Target, a COMM domain-containing protein from Cicadomorpha: MRFRFCGDGDCPDWILAQINTLARTSSIKMKLLCQVVAESIVSETPINYEKAKKLTSDAKFDEEEVKAAVSALTYILTSTAKYGVSEAILSNELQQIGFPREHGQALCRVYSDQEAALTGHLRKVSLRTARLVDVKTTPRGAHCDMTLTYWSAETEREHTRSFTVSGDMMAVLLHDLKMCSDKLQSLENEI
Starting binder, a three-helix miniprotein: SEAEEAAETLKEIARLANRLRYRAVDKDLEEEIESILAYLKFALRNATGDDEDARLFAPLFSR

The predicted pose of the binder on its target:
Amino acid sequence: MRFRFCGDGDCPDWILAQINTLARTSSIKMKLLCQVVAESIVSETPINYEKAKKLTSDAKFDEEEVKAAVSALTYILTSTAKYGVSEAILSNELQQIGFPREHGQALCRVYSDQEAALTGHLRKVSLRTARLVDVKTTPRGAHCDMTLTYWSAETEREHTRSFTVSGDMMAVLLHDLKMCSDKLQSLENEI
Amino acid sequence: SEAEEAAETLKEIARLANRLRYRAVDKDLEEEIESILAYLKFALRNATGDDEDARLFAPLFSR
């Protein structure tokens, strides 16, 4: 069965396995645990496992269960934000995979409160998935080859991409590049 | 030459976008940055005369 919060894919089995574990806590403790996880993501700080352990102690989570629960909540929060899933869709899908209504609502409330911060964090991290290393131009008669070298965190390697631009289109490209540069510079000056 | 100027401008755009994304404090600013970078992506695609998206690539300017 396909879920929007999973990028229109199946929910991973290891997530499904954690639903019963998470259901052992009260919905209030579920909300607080979600907040601990969301704050760690947004602030880029290590997860406070001592607090997570305290919040789950009444339900007698062992250390492995605490880590698995935190990992599952991390996946749900980041994946939902990554795919831009609304609170309403998330609520329905959490119910479909078997979350008790109160626990799903607790997660959705935290997601709704933190959505902008989660999205902003993911955009910052995605900027780091690739970066421009170099741009070279090679004349080729009436055309020019442009070769971009970039680093990809996904492959952990440098890659090159080349494309050919006619002389007429180079003038158009340069105009468009200058417009983009000017707009970005204006935004930076406003901050 | 225009080609060399374009290469330098493209590198400057990448530096600016990187700094701005780290400094962005709200969703409206982030959306404006991504909109400018989306326009750049189309500008690169138009300059090649190639409608195929994978070759134009966008690892520098999109997810």
């Amino acid at each position: 069965m396909r879920f929007r919060f999973c990028g229109d894919g199946d929910c991973p089995d290891w997530i499904l396995a954690q639903i019963n574990t998470l259901a052992r806590t009260s919905s209030i403790k579920m909300k607080l645990l979600c907040q601990v996880v969301a704050e760690s993501i947004v602030s880029e700080t290590p997860i406070n496992y001592e607090k997570a352990k305290k919040l789950t102690s009444d339900a007698k989570f062992d250390e492995e269960e605490v880590k698995a629960a935190v990992s599952a909540l991390t996946y749900i929060l980041t994946s939902t934000a990554k795919y831009g899933v609304s609170e309403a869709i998330l609520s329905n899908e959490l119910q479909q995979i078997g979350f008790p209504r109160e626990h799903g609502q607790a997660l959705c409330r935290v997601y709704s409160d933190q959505e902008a911060a989660l999205t902003g964090h993911l955009r910052k991290v995605s900027l780091r998935t690739a970066r421009l290393v170099d741009v070279k131009t090679t004349p080729r008669g009436a055309h020019c080859d442009m070769t971009l070298t970039y680093w990809s965190a996904e492959t952990e390697r440098e890659h090159t991409r080349s494309f050919t631009v006619s002389g007429d289109m180079m003038a158009v490209l340069l105009h468009d590049l200058k417009m983009c540069s000017d707009k970005l510079q204006s935004l930076e000056n406003e901050i | 030459s225009e080609a060399e100027e374009a290469a330098e401008t493209l590198k400057e755009i990448a530096r600016l976008a990187n700094r701005l994304r780290y400094r962005a404090v709200d969703k409206d600013l982030e959306e404006e940055i991504e909109s400018i970078l989306a326009y750049l992506k189309f500008a690169l695609r138009n300059a090649t005369g190639d409608d195929e998206d994978a070759r134009l690539f966008a690892p520098l300017f999109s997810r």

Every structure and every verdict on binding here comes from computation; nothing has been measured at the bench.

The binder's first helix lies along the target's long closing helix, roughly Gly167 to Glu188, and also reaches strand residues such as Leu132, Asp134 and Val135. Binder Leu10, Ile13, Leu16 and Leu20 supply much of the greasy contact, with target Leu177, Leu184 and Leu187 among their partners. Binder Glu5 pairs with target Lys178, and binder Lys11 with target Asp134. The second helix adds Ile36, Tyr39 and Leu40 around target Cys180, while the third sets Phe57, Pro59 and Leu60 near target Leu148 and Tyr150. Each trial below is compared with the reference, meaning the best design so far, which at first is the starting binder.

Trial 1 combines Leu16→Phe in helix 1 with Arg55→Tyr in helix 3. In the reference, Leu16 packs against target Leu184 and Gln185, and Arg55 only grazes target Arg161. Seemingly, the double variant's predicted affinity for the target is lower than the reference's, so the reference stays. Phe16 keeps Leu184 but trades Gln185 for Glu188, and Tyr55 touches nothing lasting. Binder Tyr22, Leu44 and Pro59 each lose a contact as well. Perhaps the larger ring at 16 fits less neatly than leucine.

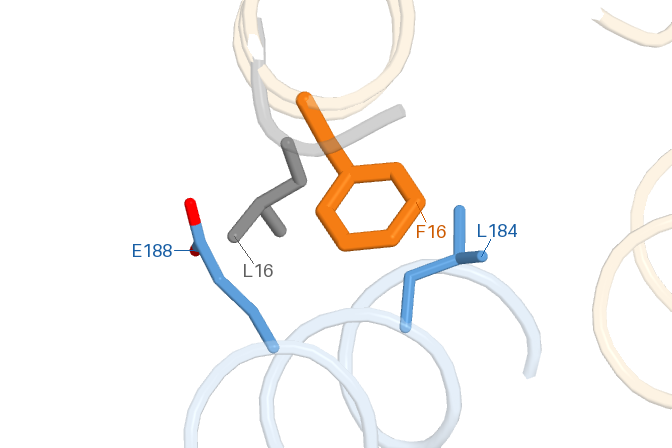
Close-up of Leu16→Phe, with the old side chain gray, the new one orange, and the target's Leu184 and Glu188 blue. In every panel, a dashed line is a polar contact in that particular model; some don't hold up in repeat predictions, and the text doesn't count them.

Trial 2 brings Ala7→Glu in helix 1 and Glu31→Arg in helix 2. Ala7 sits against target Val135; Glu31 has no lasting contact with the target. On the matter of this pair, predicted binding suffers, and the reference is kept. Glu7 does gain partners: it still meets Val135, adds target Lys136, and hydrogen-bonds to target Thr137, including its backbone. Elsewhere, though, binder Ala3, Glu5 and Pro59 lose contacts with target Met170, Lys178 and Tyr150. A plausible reading is that the bulkier side chain gains locally at its neighbors' expense.

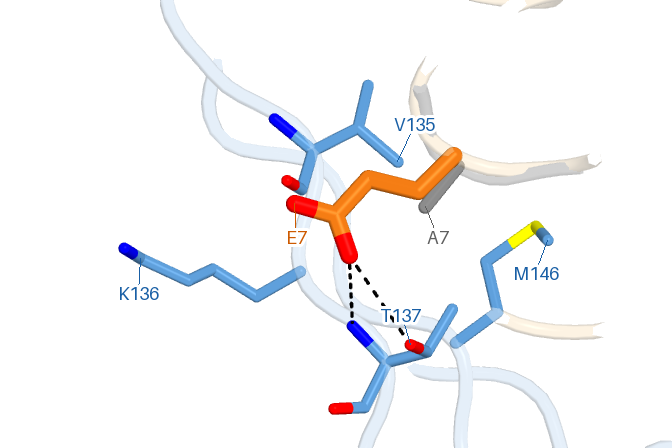
Close-up of Ala7→Glu beside the target's Val135, Lys136, Thr137 and Met146.

Trial 3 pairs Tyr22→Met, near the end of helix 1, with Ala54→Thr in helix 3. Tyr22 packs on target Leu127, while Ala54 makes no lasting contact. Together, Tyr22→Met and Ala54→Thr appear to impair predicted binding severely, and the reference is unchanged. Met22 finds no stable partner, and the whole modelled pose moves. Losing the aromatic ring may matter, but with two edits and a shifted pose the cause can't be pinned down.

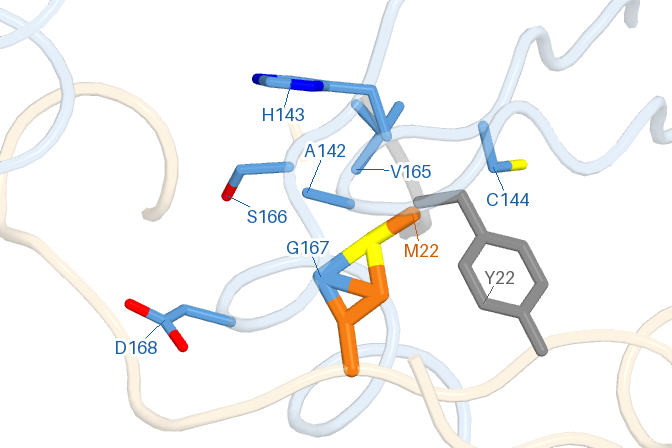
Close-up of Tyr22→Met in its modelled pose, with target residues Ala142 to Cys144 and Val165 to Asp168.

Trial 4 makes two changes in helix 2, Glu31→Asp and Leu44→Tyr. Glu31 is free of the target, whereas Leu44 packs on target Leu173. Consider the two together: relative to the reference, the predicted affinity is greatly lowered, and the reference holds. The model offers no trustworthy placement for this variant, so there are no new contacts to read. One possibility is that tyrosine, larger and more polar than leucine, suits the greasy neighborhood of Leu173 poorly.

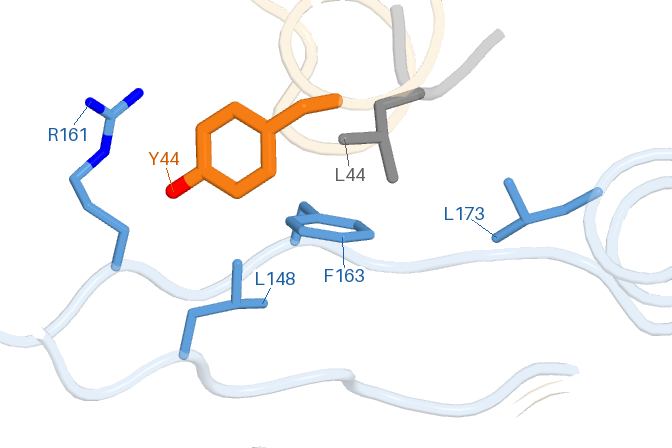
Close-up of Leu44→Tyr, set in the earlier design's pose, near the target's Leu148, Arg161, Phe163 and Leu173.

Trial 5 also works in helix 2, with Tyr39→Phe and Ala43→Leu. Tyr39 hydrogen-bonds to target Asp176 and packs on Asp176 and Cys180; Ala43 rests on Asp176 too. Seemingly, this variant's predicted affinity is lower than that of the reference, which remains in place. Phe39 loses all its lasting contacts, Leu43 still meets Asp176, and the pose shifts. Binder Leu10 gains target Leu132 and Val135, but Glu5, Tyr22 and Ala47 each lose a partner. Phenylalanine lacks tyrosine's hydroxyl, which may explain the missing hydrogen bond.

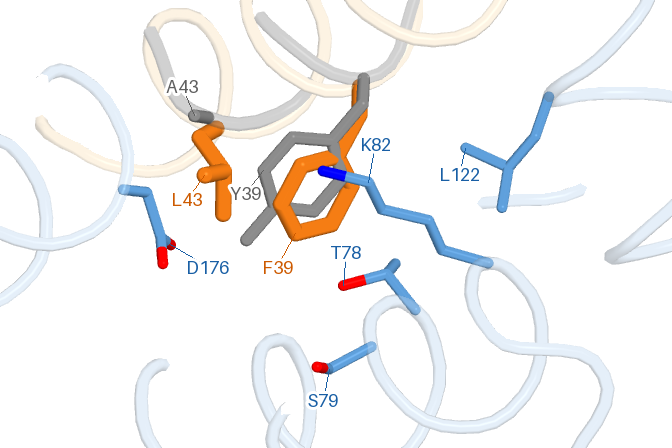
Close-up of Tyr39→Phe and Ala43→Leu with the target's Thr78, Ser79, Lys82, Leu122 and Asp176.

Trial 6 reverses two charges: Lys11→Glu in helix 1 and Glu30→Lys in helix 2. Lys11 forms a salt bridge with target Asp134 and packs on Leu132 and Val135, while Glu30 has no lasting contact. On the matter of this swap, predicted binding is about unaffected, and the edits are not carried forward. Glu11 now sits near Asp134, a like charge, yet it hydrogen-bonds to the backbone of target Val135 and still packs there. That new bond may offset the lost salt bridge.

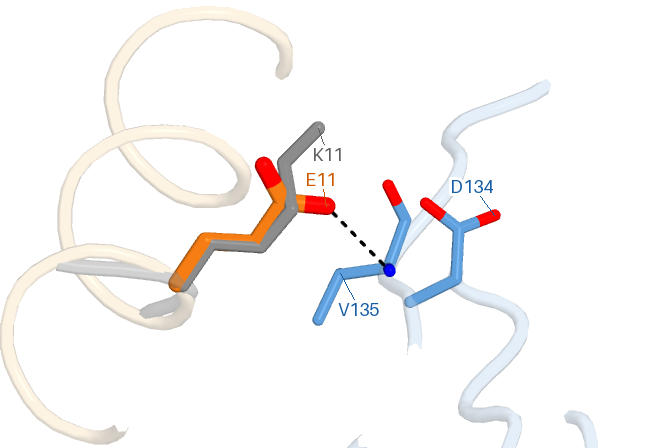
Close-up of Lys11→Glu with the target's Asp134 and Val135.

Trial 7 returns to position 7 with Ala7→Leu and adds Leu37→Lys in helix 2. Ala7 lies on target Val135; Leu37 merely brushes target Leu184. Together they appear to impair predicted binding to the target by a wide margin, leaving the reference as it was. No reliable pose emerges, so the contacts can't explain the result. As with glutamate at position 7, the new side chain is much larger than alanine, and crowding is a reasonable suspicion, though Lys37 may share the blame.

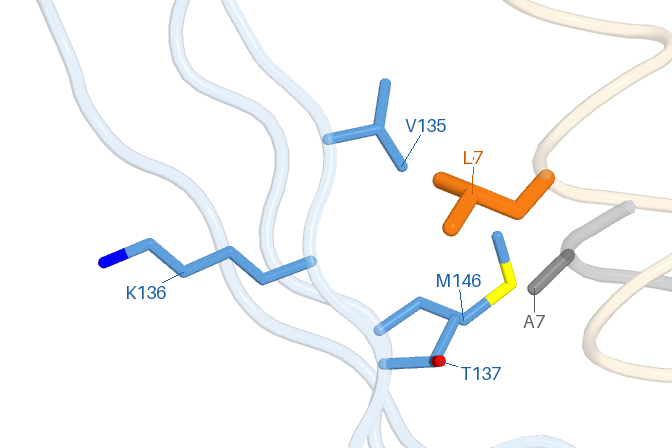
Close-up of Ala7→Leu with the target's Val135, Lys136, Thr137 and Met146.

Trial 8 puts Glu30→Arg and Ala47→Ser into helix 2. Glu30 points at nothing in the target, and Ala47 packs on target Leu173. Consider this pair: relative to the reference, predicted affinity is lowered by a large step, so neither edit is kept. Again the model can't settle on a believable pose. Serine is close to alanine in size but more polar, which may be unwelcome against Leu173; still, the effect of Arg30 can't be separated out.

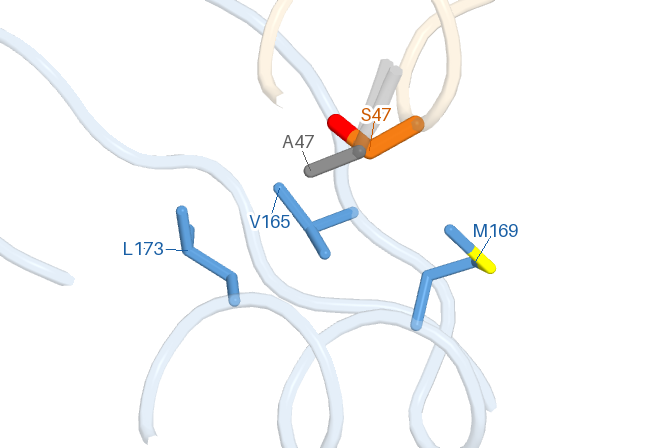
Close-up of Ala47→Ser, set in the earlier design's pose, with the target's Val165, Met169 and Leu173.

Trial 9 joins Ala6→Trp in helix 1 to Leu56→Asp in helix 3. Ala6 makes only light contact with target Met146, Met170, Leu174 and Leu177, and Leu56 touches target Arg161 just as lightly. Seemingly, the variant's predicted affinity is far lower than the reference's, and the reference stands. There is no dependable pose to inspect. Tryptophan is vastly larger than alanine, so a clash at the helix interface is likely, though Asp56 may contribute.

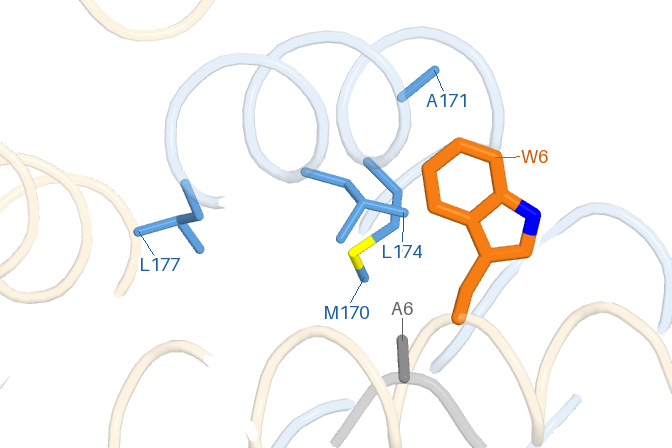
Close-up of Ala6→Trp with the target's Met170, Ala171, Leu174 and Leu177.

Trial 10 tests Ile36→Leu in helix 2 and Ala54→Glu in helix 3. Ile36 packs on target Cys180, Lys183, Leu184 and Leu187; Ala54 has no lasting contact. On the matter of these two, predicted binding suffers, and the reference is retained. Leu36 keeps Lys183 and Leu184 but gives up Cys180 and Leu187. Binder Leu10 and Ala47 each gain a contact, while Leu60 loses target Leu132. The two side chains are equally greasy, so their different branching may be what costs contact at 36.

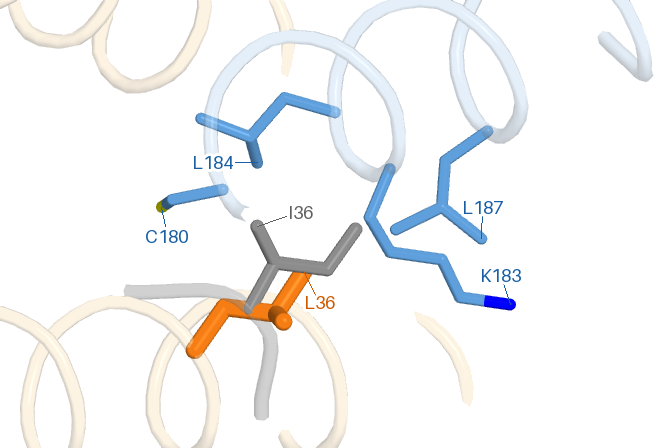
Close-up of Ile36→Leu with the target's Cys180, Lys183, Leu184 and Leu187.

Trial 11 combines Ala24→Leu, in the loop after helix 1, with Tyr39→Trp in helix 2. Ala24 is clear of the target, and Tyr39 has its hydrogen bond to target Asp176 plus packing on Asp176 and Cys180. The pair appears to impair predicted binding strongly, so the reference is untouched. Oddly, contacts increase: Trp39 adds target Met179, the backbone of Leu24 hydrogen-bonds to target Arg123, and binder Leu10, Ile13 and Ile33 gain partners. What goes missing is the bond from position 39 to Asp176, which may matter but hardly accounts for so large a drop.

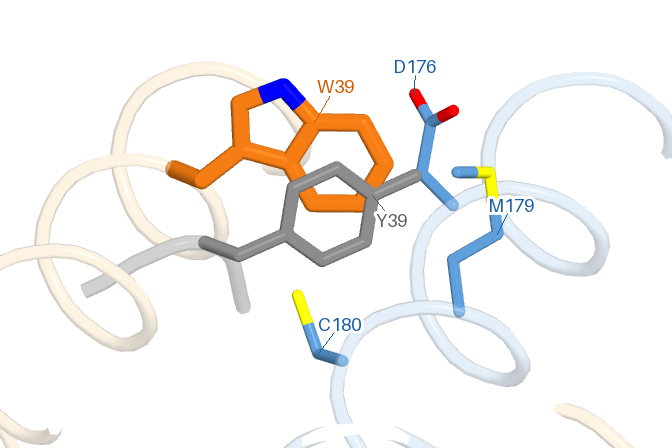
Close-up of Tyr39→Trp with the target's Asp176, Met179 and Cys180.

Trial 12 changes neighbors at the end of helix 2, Arg45→Leu and Asn46→Lys. Arg45 has no lasting contact, and Asn46 barely reaches target Met169. Consider the two: relative to the reference, predicted affinity is raised, and this variant becomes the new reference. Lys46 forms a salt bridge with target Asp176, a natural match of opposite charges and the likeliest contributor. Leu45 still touches nothing, but its share can't be ruled out. Binder Leu44 loses target Leu173, and Arg63 no longer sits near the like-charged target Lys82.

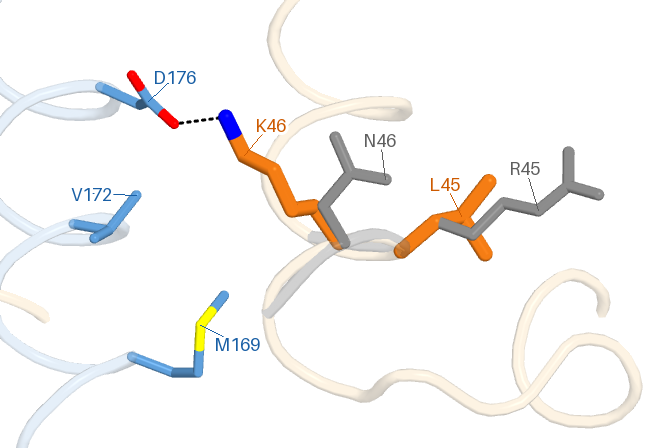
Close-up of Asn46→Lys and Arg45→Leu with the target's Met169, Val172 and Asp176.

Trial 13, built on that new reference, alters helix 1 with Glu5→Asp and Thr9→Val. Glu5 packs on target Leu174 and holds a salt bridge to Lys178; Thr9 packs on Leu177 and Lys178. Seemingly, the variant's predicted affinity is much lower than that of the reference, which is kept. No credible pose results. Aspartate carries the same charge on a shorter side chain, so it may reach Lys178 less well, but Val9 is not cleared.

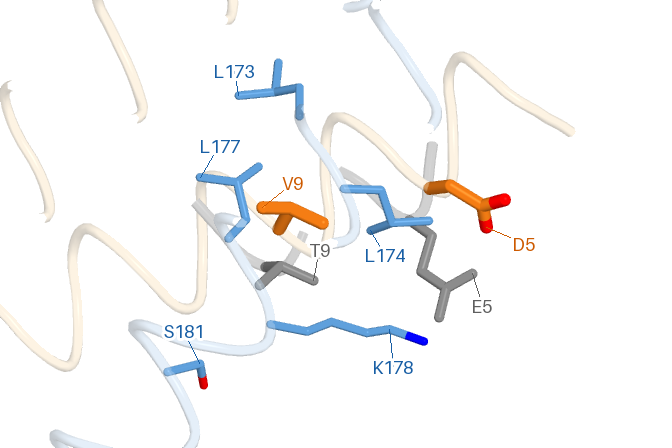
Close-up of Thr9→Val and Glu5→Asp, set in the earlier design's pose, with the target's Leu173, Leu174, Leu177, Lys178 and Ser181.

Trial 14 trims two side chains, Ala6→Gly in helix 1 and Glu32→Asp in helix 2. Ala6 lightly touches target Met170, Leu174 and Leu177, and Glu32 packs on target Leu187. On the matter of this pair, predicted binding suffers badly, and the reference remains. The model finds no convincing arrangement. Both replacements are smaller than the originals, so lost contact is a fair guess, without showing which edit matters more.

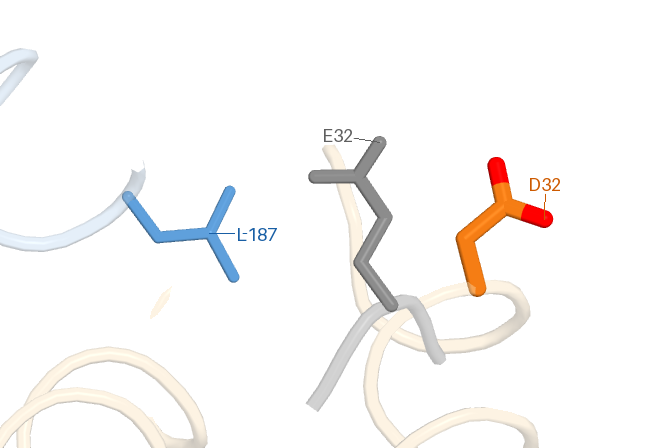
Close-up of Glu32→Asp, set in the earlier design's pose, with the target's Leu187.

Trial 15 carries Val25→Phe, in the loop between helices 1 and 2, and Pro59→Lys in helix 3. Val25 makes no lasting contact, and Pro59 just skims target Ala130. Together they appear to improve predicted binding to the target, and the variant becomes the reference. Phe25 now packs on target Ile191, where a larger greasy side chain plausibly helps. Lys59 only skims Thr129, Ala130 and Glu154. Binder Asp53 also gains a salt bridge with target Arg161, while Ile13 gives up Cys180 and Leu184. The separate shares of the two edits remain unknown.

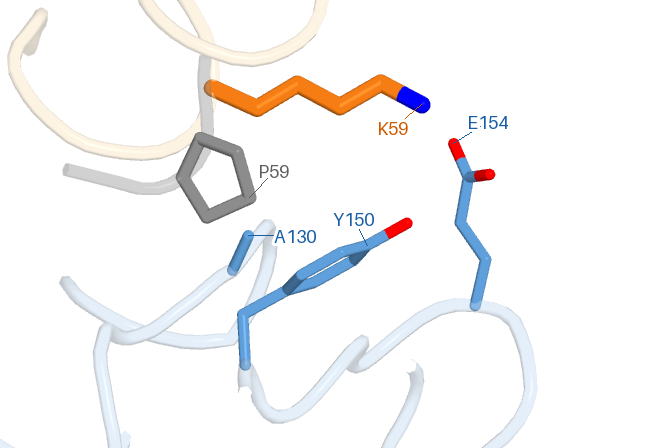
Close-up of Pro59→Lys with the target's Ala130, Tyr150 and Glu154.

Trial 16 comes back to helix 2 with Tyr39→Glu and adds Ser62→Val near the chain's end. Tyr39 again bonds to target Asp176 and packs on it and Cys180; Ser62 is free of the target. Consider this pair: relative to the reference, predicted affinity is neither clearly raised nor lowered, so the reference stays. Glu39 swaps the old contacts for a salt bridge with target Lys183, an opposite charge that may compensate. Binder Leu40 and Leu56 lose contacts, while Ala54 and Phe57 gain some.

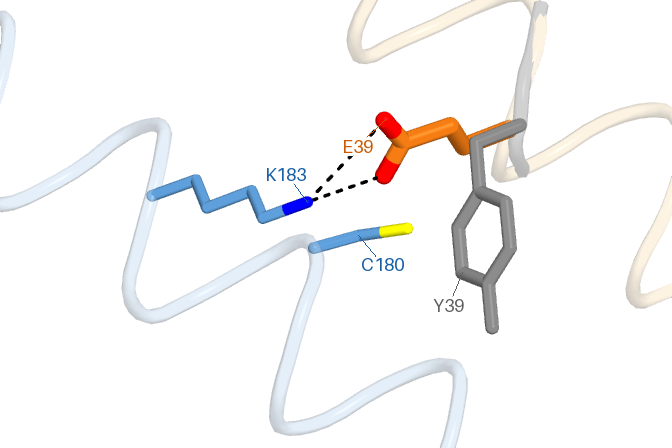
Close-up of Tyr39→Glu with the target's Cys180 and Lys183.

Trial 17 places Leu40→Ala beside Lys41→Arg in helix 2. Leu40 packs on target Cys180, and Lys41 has no lasting contact. Seemingly, the variant's predicted affinity is about the same as the reference's, and the edits are not adopted. Ala40 still meets Cys180 despite its smaller size, which may be why little changes. Binder Ile13 regains Cys180 and Leu184, and Arg23 bonds to the backbone of target Ile191, while Leu60 loses Ala130 and Arg131.

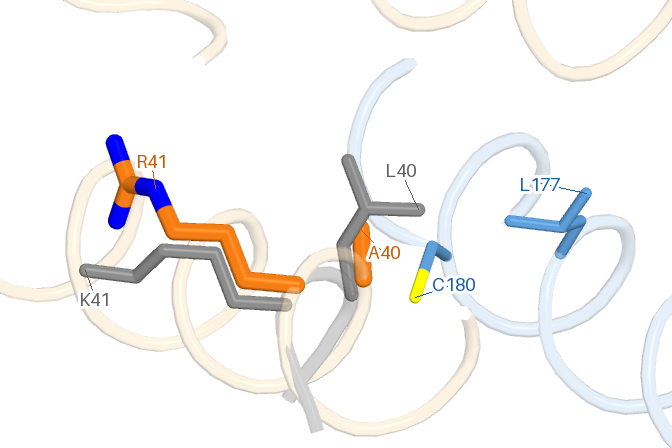
Close-up of Leu40→Ala and Lys41→Arg with the target's Leu177 and Cys180.

The best design overall is therefore the one from trial 15, carrying Val25→Phe, Arg45→Leu, Asn46→Lys and Pro59→Lys. Its predicted binding is far better than the starting binder's.

Final binder: SEAEEAAETLKEIARLANRLRYRAFDKDLEEEIESILAYLKFALLKATGDDEDARLFAKLFSR

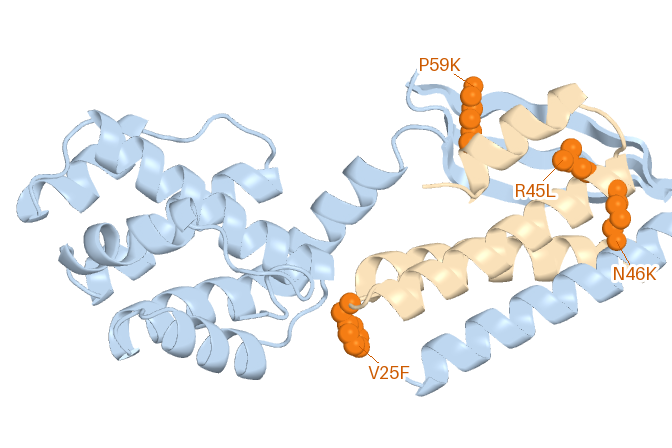
The whole final complex, with the target pale blue, the binder pale orange, and the side chains that differ from the start shown as orange spheres.

What the predictions favor for this target is a greasy first helix with charges at its margins. Binder positions 10, 13, 16 and 20 carry nonpolar side chains along target Leu177, Leu184 and Leu187, and leucine is preferred to phenylalanine at 16, as far as a paired edit can show. Positions 6 and 7 seem to want alanine: tryptophan and glycine both fare badly at 6, as do glutamate and leucine at 7, though always with a second edit present. Glutamate at 5 suits target Lys178. Position 11 is more forgiving, since lysine and glutamate come out about level.

On the second helix, isoleucine at 36 looks better than leucine, and small alanine at 47 better than serine. Position 39 appears to need a polar partner for the target, either tyrosine to Asp176 or glutamate to Lys183; phenylalanine and tryptophan both do worse. Lysine at 46, facing Asp176, and a large greasy residue at 25, facing Ile191, belong to the pairs that help. Position 40 tolerates alanine. What to avoid, on this evidence, is bulk where the helices sit close, and polar groups set against target Leu173. Because every trial changes two residues at once, each of these lessons is a lead to test alone.